Engineer: The target is a MoaD/ThiS family protein from Euzebya, possibly just one domain of it, and the binder is a nanobody.

Target sequence: MASTTVRLPGVLRPAIGGVREVSVNGTTVREAVEDLCRQHPTLTVRLFDEDGHLRRHVLCVHNGATTRLDDELALADGDELAILPAVSGG

Starting nanobody: EVQLVESGGGLVQTGDSLRLSCAASGSLSDDSTMAWFRQAPGKQRELVARVDYDGNAYYADFAKVRFTISRDTAKQTVYLQMSSLRPEDTAVYYCAVLEPFRQYWGQGTQVTVSS

Backbone model:
Amino acid sequence: MASTTVRLPGVLRPAIGGVREVSVNGTTVREAVEDLCRQHPTLTVRLFDEDGHLRRHVLCVHNGATTRLDDELALADGDELAILPAVSGG
Amino acid sequence: EVQLVESGGGLVQTGDSLRLSCAASGSLSDDSTMAWFRQAPGKQRELVARVDYDGNAYYADFAKVRFTISRDTAKQTVYLQMSSLRPEDTAVYYCAVLEPFRQYWGQGTQVTVSS
């Protein structure tokens, strides 16, 4: 079980009470995002579609590399996680 | 699989109160959150209030004073008590159950507030 901080974009502020970072735990990146959504349930609506897939305009970045959370990426203490908006058209 | 049934909507006058109810069938996990969202014509669906399994509630700014959410975990039911209703509260109100990676939605109940 590793502990890390997920950085969140300001656009998600209304869904999470104004915080920009959340401490999460998990053995994989996917489990850490699960912990994030357990702490802040409205993020499920913002991050995932109704089929449970990460929305196309949402990026999950692990140690500088994007992931769609489809694989079991190990999470270690000191890893960096961020949720970022995908490139907007404008 | 979770199914949600809302009730309590209707046509009321400015200043009236309404209580919405939503019952969930199926099993809800300990980390489930029950929530009310609303969608007015031409607007995006917005959170009204949510309450976690332990009863901790969070409200959108417009709802903080006039609305109260509560949850009966034994009945798997969430309520929204709406007071001092205004025409701008007119919307379809949706019940939701939110879990990590999973979301369930009701069909919605219409609330119409006439002046």

What does the site look like?

Analyst: It combines a helical surface, including target R30, V33, E34, R38, P41, T44 and V45, with a loop from F48 to G52. Numbering is sequential along each chain, with no antibody scheme. All structures and effects on binding here are computed estimates, untested by experiment.

Engineer: What happens to the nanobody with D31->T in CDR1 and Q103->P in CDR3?

Analyst: The modelled interface improves, making this mutant the running best. Position 31 trades a salt bridge with target R38 for packing against it. Q103 hydrogen-bonds to the target's F48 backbone and touches E50, whereas P103 rests on T44, F48 and D49. Binder R102 also gains contacts with target E50 and D51. Proline may help shape CDR3, but this mutant cannot separate the swaps.

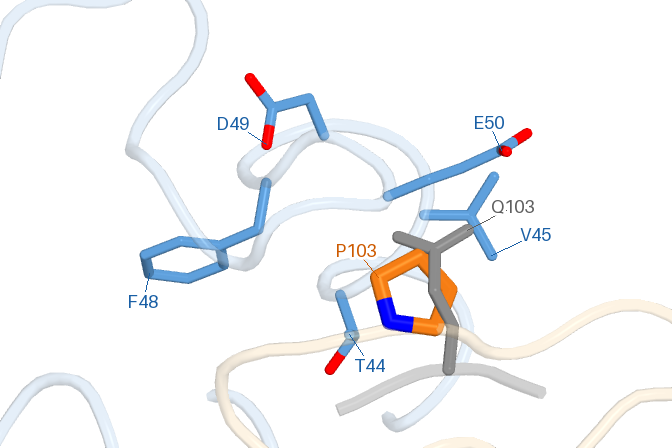
Q103->P near target T44, F48, D49 and E50, with the old side chain gray, the new one orange and target residues blue. In every panel, a dashed line is a polar contact in that particular model; the text follows the consensus of the predictions, so the two can differ.

Engineer: How about R50->S in CDR2 with P100->E in CDR3?

Analyst: That ranks far lower, with no reliable binding pose. In the running best, R50 lies against target P41, while P100 touches target E34 and makes a backbone hydrogen bond to T44. Serine shortens the reach, and glutamate could repel E34, so either might be responsible.

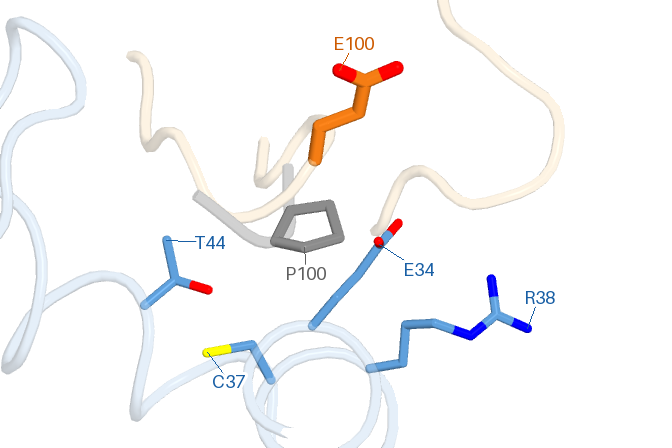
P100->E laid onto the earlier pose, with target E34, C37, R38 and T44.

Engineer: And T33->S alone, in CDR1?

Analyst: It is predicted to be tolerated, ranking about level, so the running best stays. Both side chains meet target P41, suggesting that threonine's extra methyl contributes little.

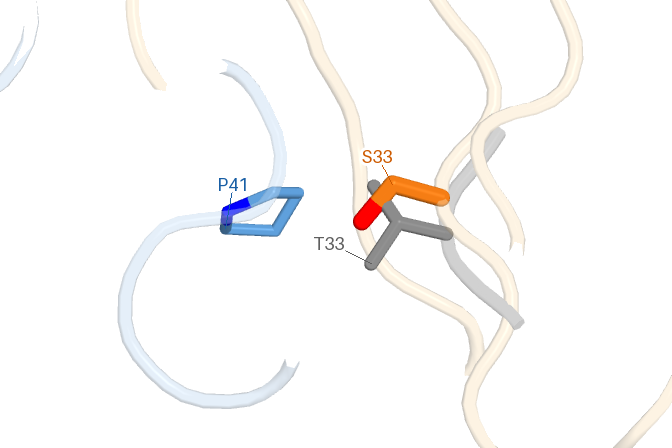
T33->S beside target P41.

Engineer: Suppose T33->S comes with P100->G.

Analyst: The pair is computed to be strongly unfavorable, and the model cannot place the nanobody with confidence. Since S33 alone changes little, glycine is the likely cause. It removes the ring that sits against target E34 and may loosen the backbone that bonds to T44.

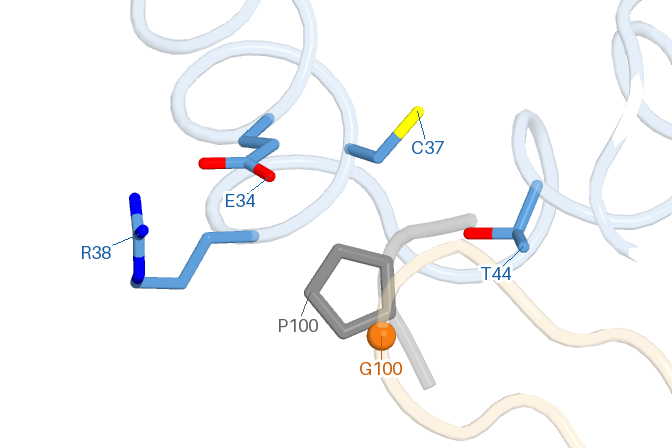
P100->G with target E34, C37, R38 and T44.

Engineer: What does L98->E do in CDR3?

Analyst: It is predicted to be severely damaging, leaving no dependable pose. Leucine covers target P41 and V45, both nonpolar. A carboxylate there would probably give up water without finding a compensating partner.

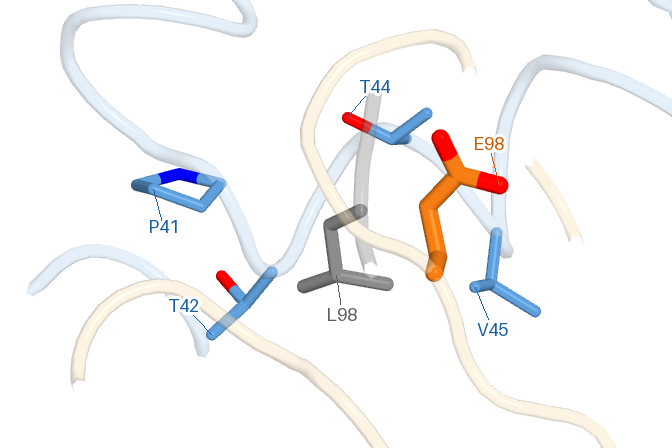
L98->E near target P41, T42, T44 and V45.

Engineer: Take E99->K and P103->E, both in CDR3.

Analyst: This mutant ranks much lower, and its placement is uncertain. In the running best, E99 has a backbone hydrogen bond to target T44, and P103 contacts T44, F48 and D49. Glutamate at 103 would bring negative charge near the target's acidic loop, though the charge reversal at 99 could matter too.

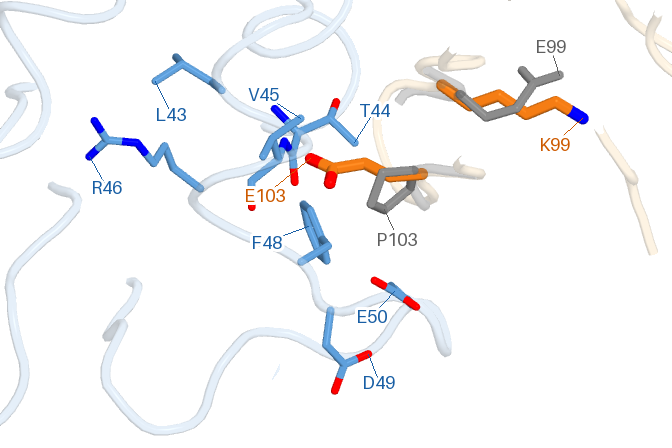
P103->E and E99->K laid onto the earlier pose, with target T44, F48, D49 and E50.

Engineer: What about T33->S together with F101->L in CDR3?

Analyst: That is computed to be favorable, and both swaps enter the running best. S33 still meets target P41. Leucine occupies the same patch as phenylalanine, target R30, V33, E34 and F48, while binder P100 gains contact with C37 and R38. Because S33 alone is neutral, the gain points to leucine, whose smaller size may let the loop settle closer.

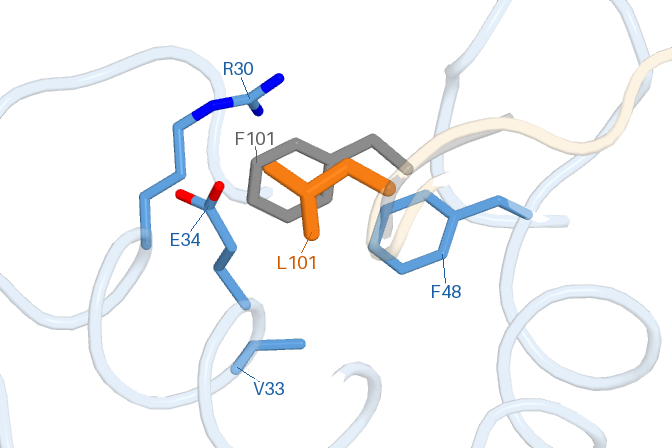
F101->L among target R30, V33, E34 and F48.

Engineer: How does P103->Q fare on this background?

Analyst: The modelled interface deteriorates sharply. Glutamine hydrogen-bonds to the backbone of target F48 and D49 and touches E50, replacing proline's packing. Meanwhile binder L101 loses target V33, and binder R102 loses its hydrogen bond and packing with E50. The new bonds apparently do not make up for the disturbance to the neighbors.

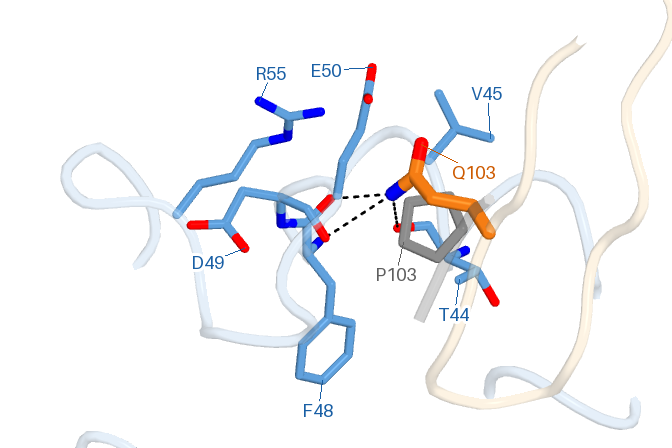
P103->Q with target T44, F48, D49 and E50.

Engineer: And E99->K combined with L101->F?

Analyst: The combination is predicted to be highly damaging, with no trustworthy pose. Phenylalanine with S33 has already given a viable model, which implicates lysine. The contact between E99 and target T44 is a backbone hydrogen bond, so it does not readily explain why the side chain matters.

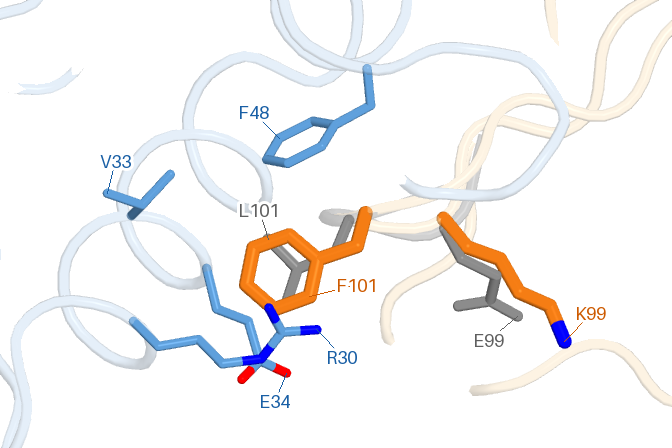
L101->F and E99->K, with target R30, V33, E34 and F48.

Engineer: What comes of L101->I with R102->Q in CDR3?

Analyst: They rank far lower. Isoleucine keeps target E34 and F48 but loses R30 and V33. Glutamine retains the hydrogen bond to the target's E50 backbone but lacks arginine's packing on E50, D51 and G52. Branching near the backbone may fit poorly at 101, and losing a positive charge beside an acidic loop may also cost something. Their shares are unresolved.

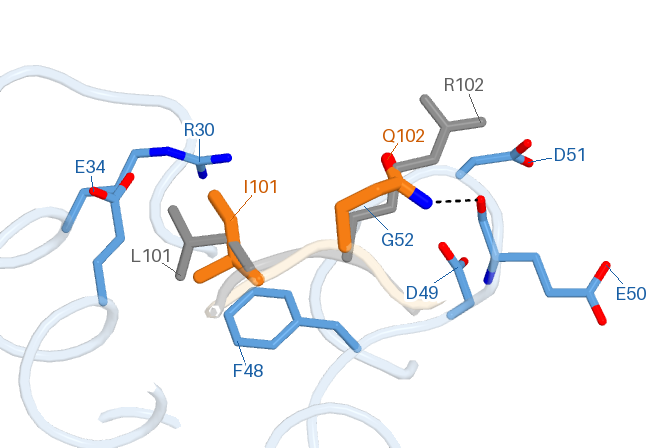
L101->I and R102->Q with target R30, E34, F48, E50, D51 and G52.

Engineer: Consider R102->N and P103->N.

Analyst: This is computed to be very unfavorable, and no convincing pose emerges. The original pair spans target T44 and the loop from F48 to G52. Asparagine offers neither arginine's reach and charge nor proline's rigidity, and either loss could matter.

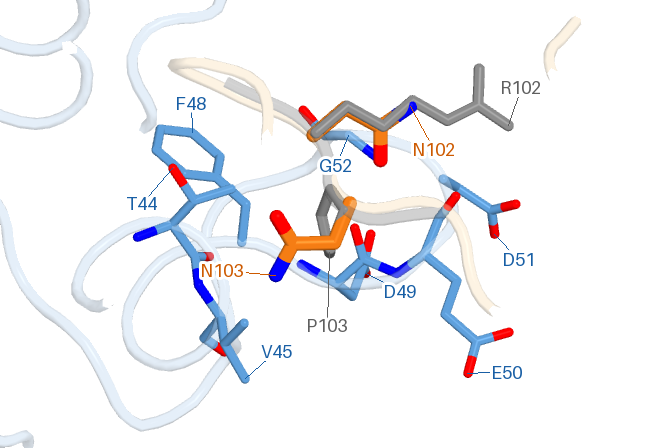
R102->N and P103->N laid onto the earlier pose, with target T44 and F48 through G52.

Engineer: What is the effect of S33->N in CDR1?

Analyst: It is predicted to be advantageous, and N33 joins the running best. Asparagine sits against target P41 just as serine does. The larger side chain might fit more snugly, but the contacts do not explain the gain.

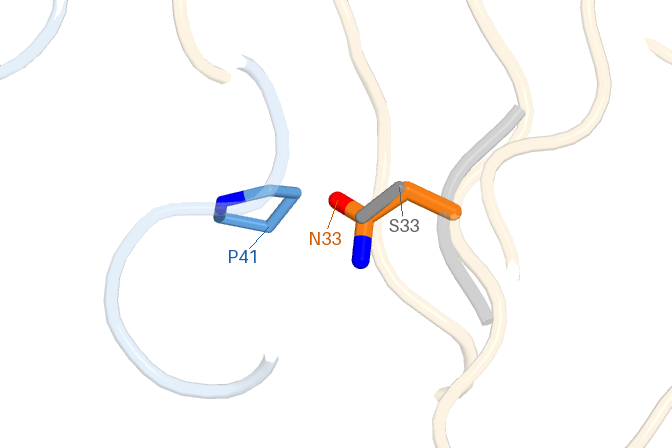
S33->N beside target P41.

Engineer: How do R50->F and P100->L turn out?

Analyst: The mutant ranks much lower and lacks a credible pose. Binder R50 normally touches target P41, and P100 lies against E34, C37 and R38 while bonding to T44. Leucine is nonpolar but lacks proline's compact ring and backbone constraint. The aromatic at 50 could also be at fault.

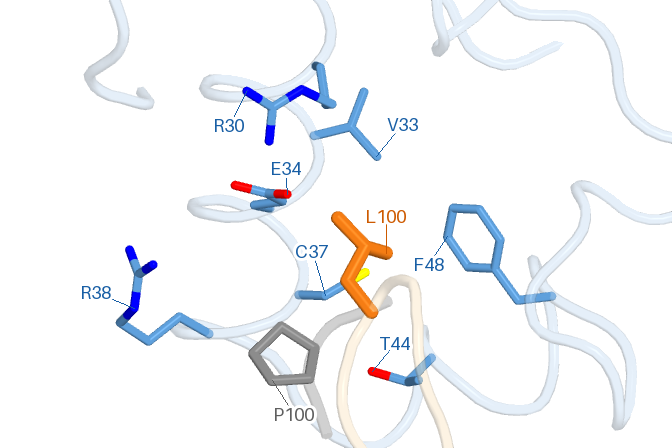
P100->L with target E34, C37, R38 and T44.

Engineer: And L98->R by itself?

Analyst: The modelled interface deteriorates greatly, to the point that the pose is unreliable. Leucine rests on target P41 in the running best. With glutamate and arginine both faring badly, this spot seems to reject charge of either sign.

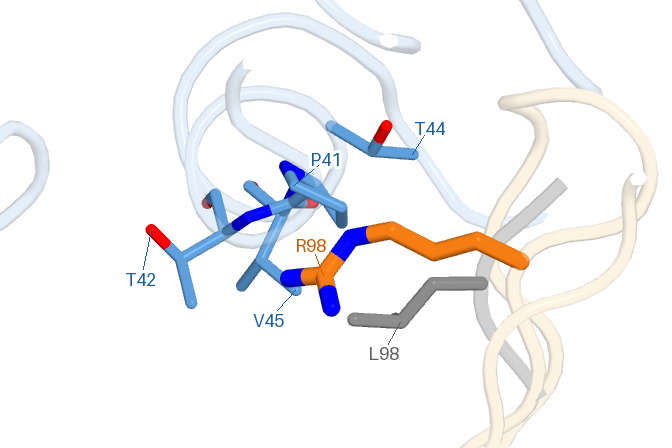
L98->R laid onto the earlier pose, with target P41, T42, T44 and V45.

Engineer: What about L101->F alone?

Analyst: It ranks lower. Phenylalanine reaches the same target residues, R30, V33, E34 and F48, but binder P100 loses target C37. That supports the inference that the larger ring keeps its neighbor from seating fully.

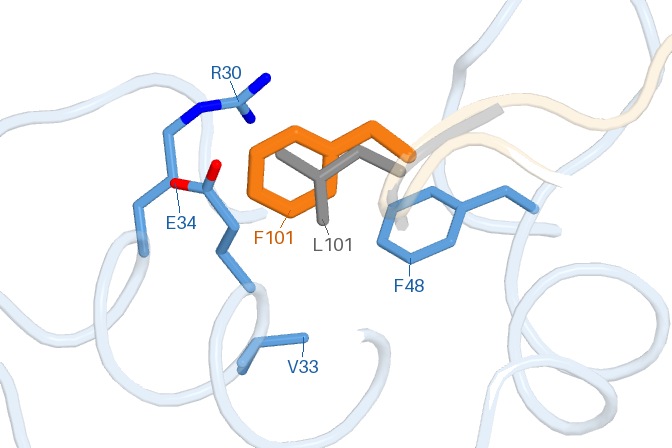
L101->F among target R30, V33, E34 and F48.

Engineer: Suppose T31->V in CDR1 accompanies L98->P.

Analyst: That is computed to be strongly unfavorable, with no well-defined pose. T31 ordinarily meets target R38, and L98 meets P41. Valine keeps threonine's shape without its hydroxyl, while proline shortens the side chain at 98 and restricts the backbone. The proline looks more disruptive, but neither swap is isolated.

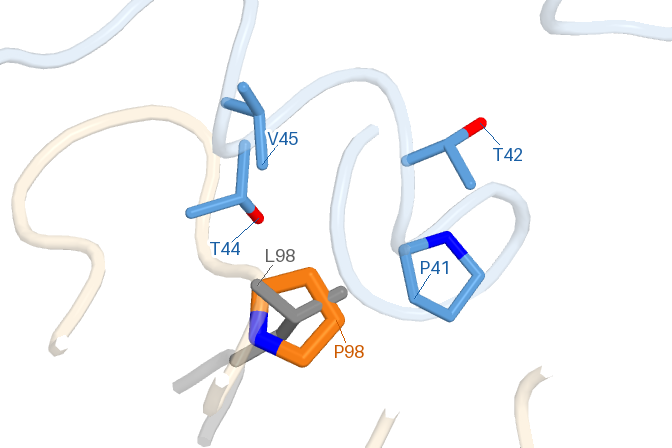
L98->P laid onto the earlier pose, with target P41, T42, T44 and V45.

Engineer: What happens with R50->Y and L101->D?

Analyst: They are predicted to be severely damaging, and the nanobody's position becomes uncertain. Aspartate would replace leucine with a short, charged group beside the target's nonpolar V33 and F48 and acidic E34. That is a plausible cause, although tyrosine also changes the residue facing target P41.

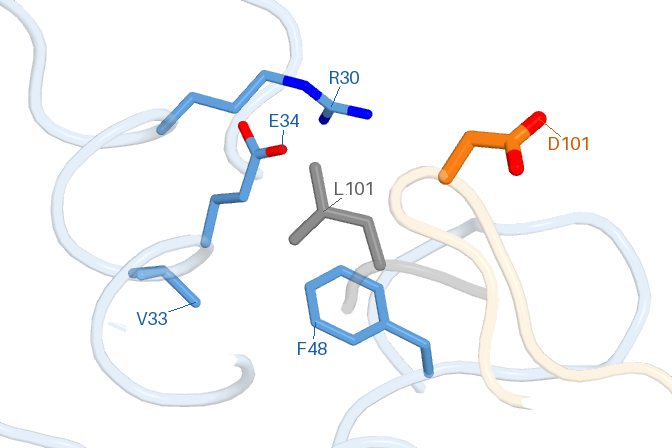
L101->D laid onto the earlier pose, with target R30, V33, E34 and F48.

Engineer: And P103->Q, now with N33 present?

Analyst: It ranks lower, though less drastically than before. Glutamine hydrogen-bonds to the target's F48 backbone and touches E50, and binder L98 picks up target V45. However, L101 loses target R30 and V33, and R102 loses its packing on E50. On both backgrounds, proline appears to hold its neighbors in place.

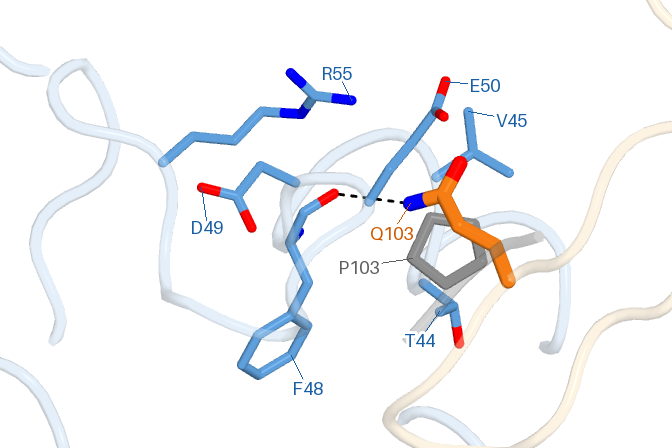
P103->Q with target T44, V45, F48, D49 and E50.

Engineer: Which design is best overall?

Analyst: The one carrying D31->T, T33->N, F101->L and Q103->P. It ranks far higher than the start, and its predicted interface is confident.

Final nanobody: EVQLVESGGGLVQTGDSLRLSCAASGSLSDTSNMAWFRQAPGKQRELVARVDYDGNAYYADFAKVRFTISRDTAKQTVYLQMSSLRPEDTAVYYCAVLEPLRPYWGQGTQVTVSS

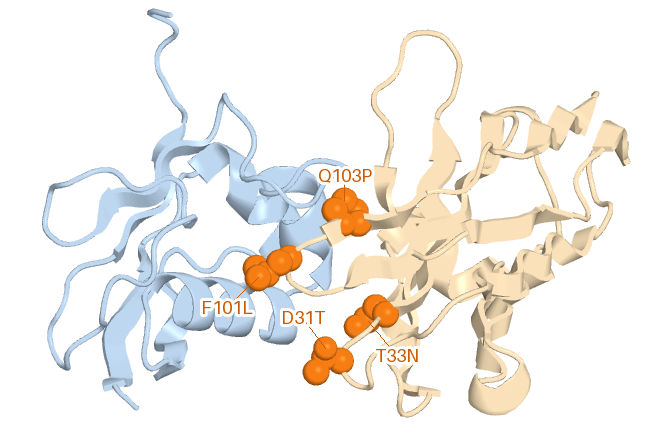
The final complex, with the target pale blue, the binder pale orange and side chains that differ from the start as orange spheres.

Engineer: So what does this target want from a binder?

Analyst: The predictions favor an interface carried by CDR3. They prefer nonpolar L98 against target P41, compact P100 against E34, C37 and R38, and leucine over phenylalanine at 101, against R30, V33, E34 and F48. Binder E99 and P100 supply backbone hydrogen bonds to target T44. Long, positive R102 lies along the target's acidic loop, and rigid P103 appears to organize this stretch.

Around that core, asparagine is favored at binder 33, beside target P41. Binder T31 meets target R38 and binder R50 meets P41, but both change only alongside other swaps, as does R102, so their individual value is less certain. Framework F37, L47 and W105 add packing around target T42 and V45.

The predictions argue against charge at 98, lysine at 99, glycine at 100 and glutamine at 103, and they give no support for acidic side chains at 100, 101 or 103. Above all, they disfavor gaining a local hydrogen bond at the expense of the whole loop's fit.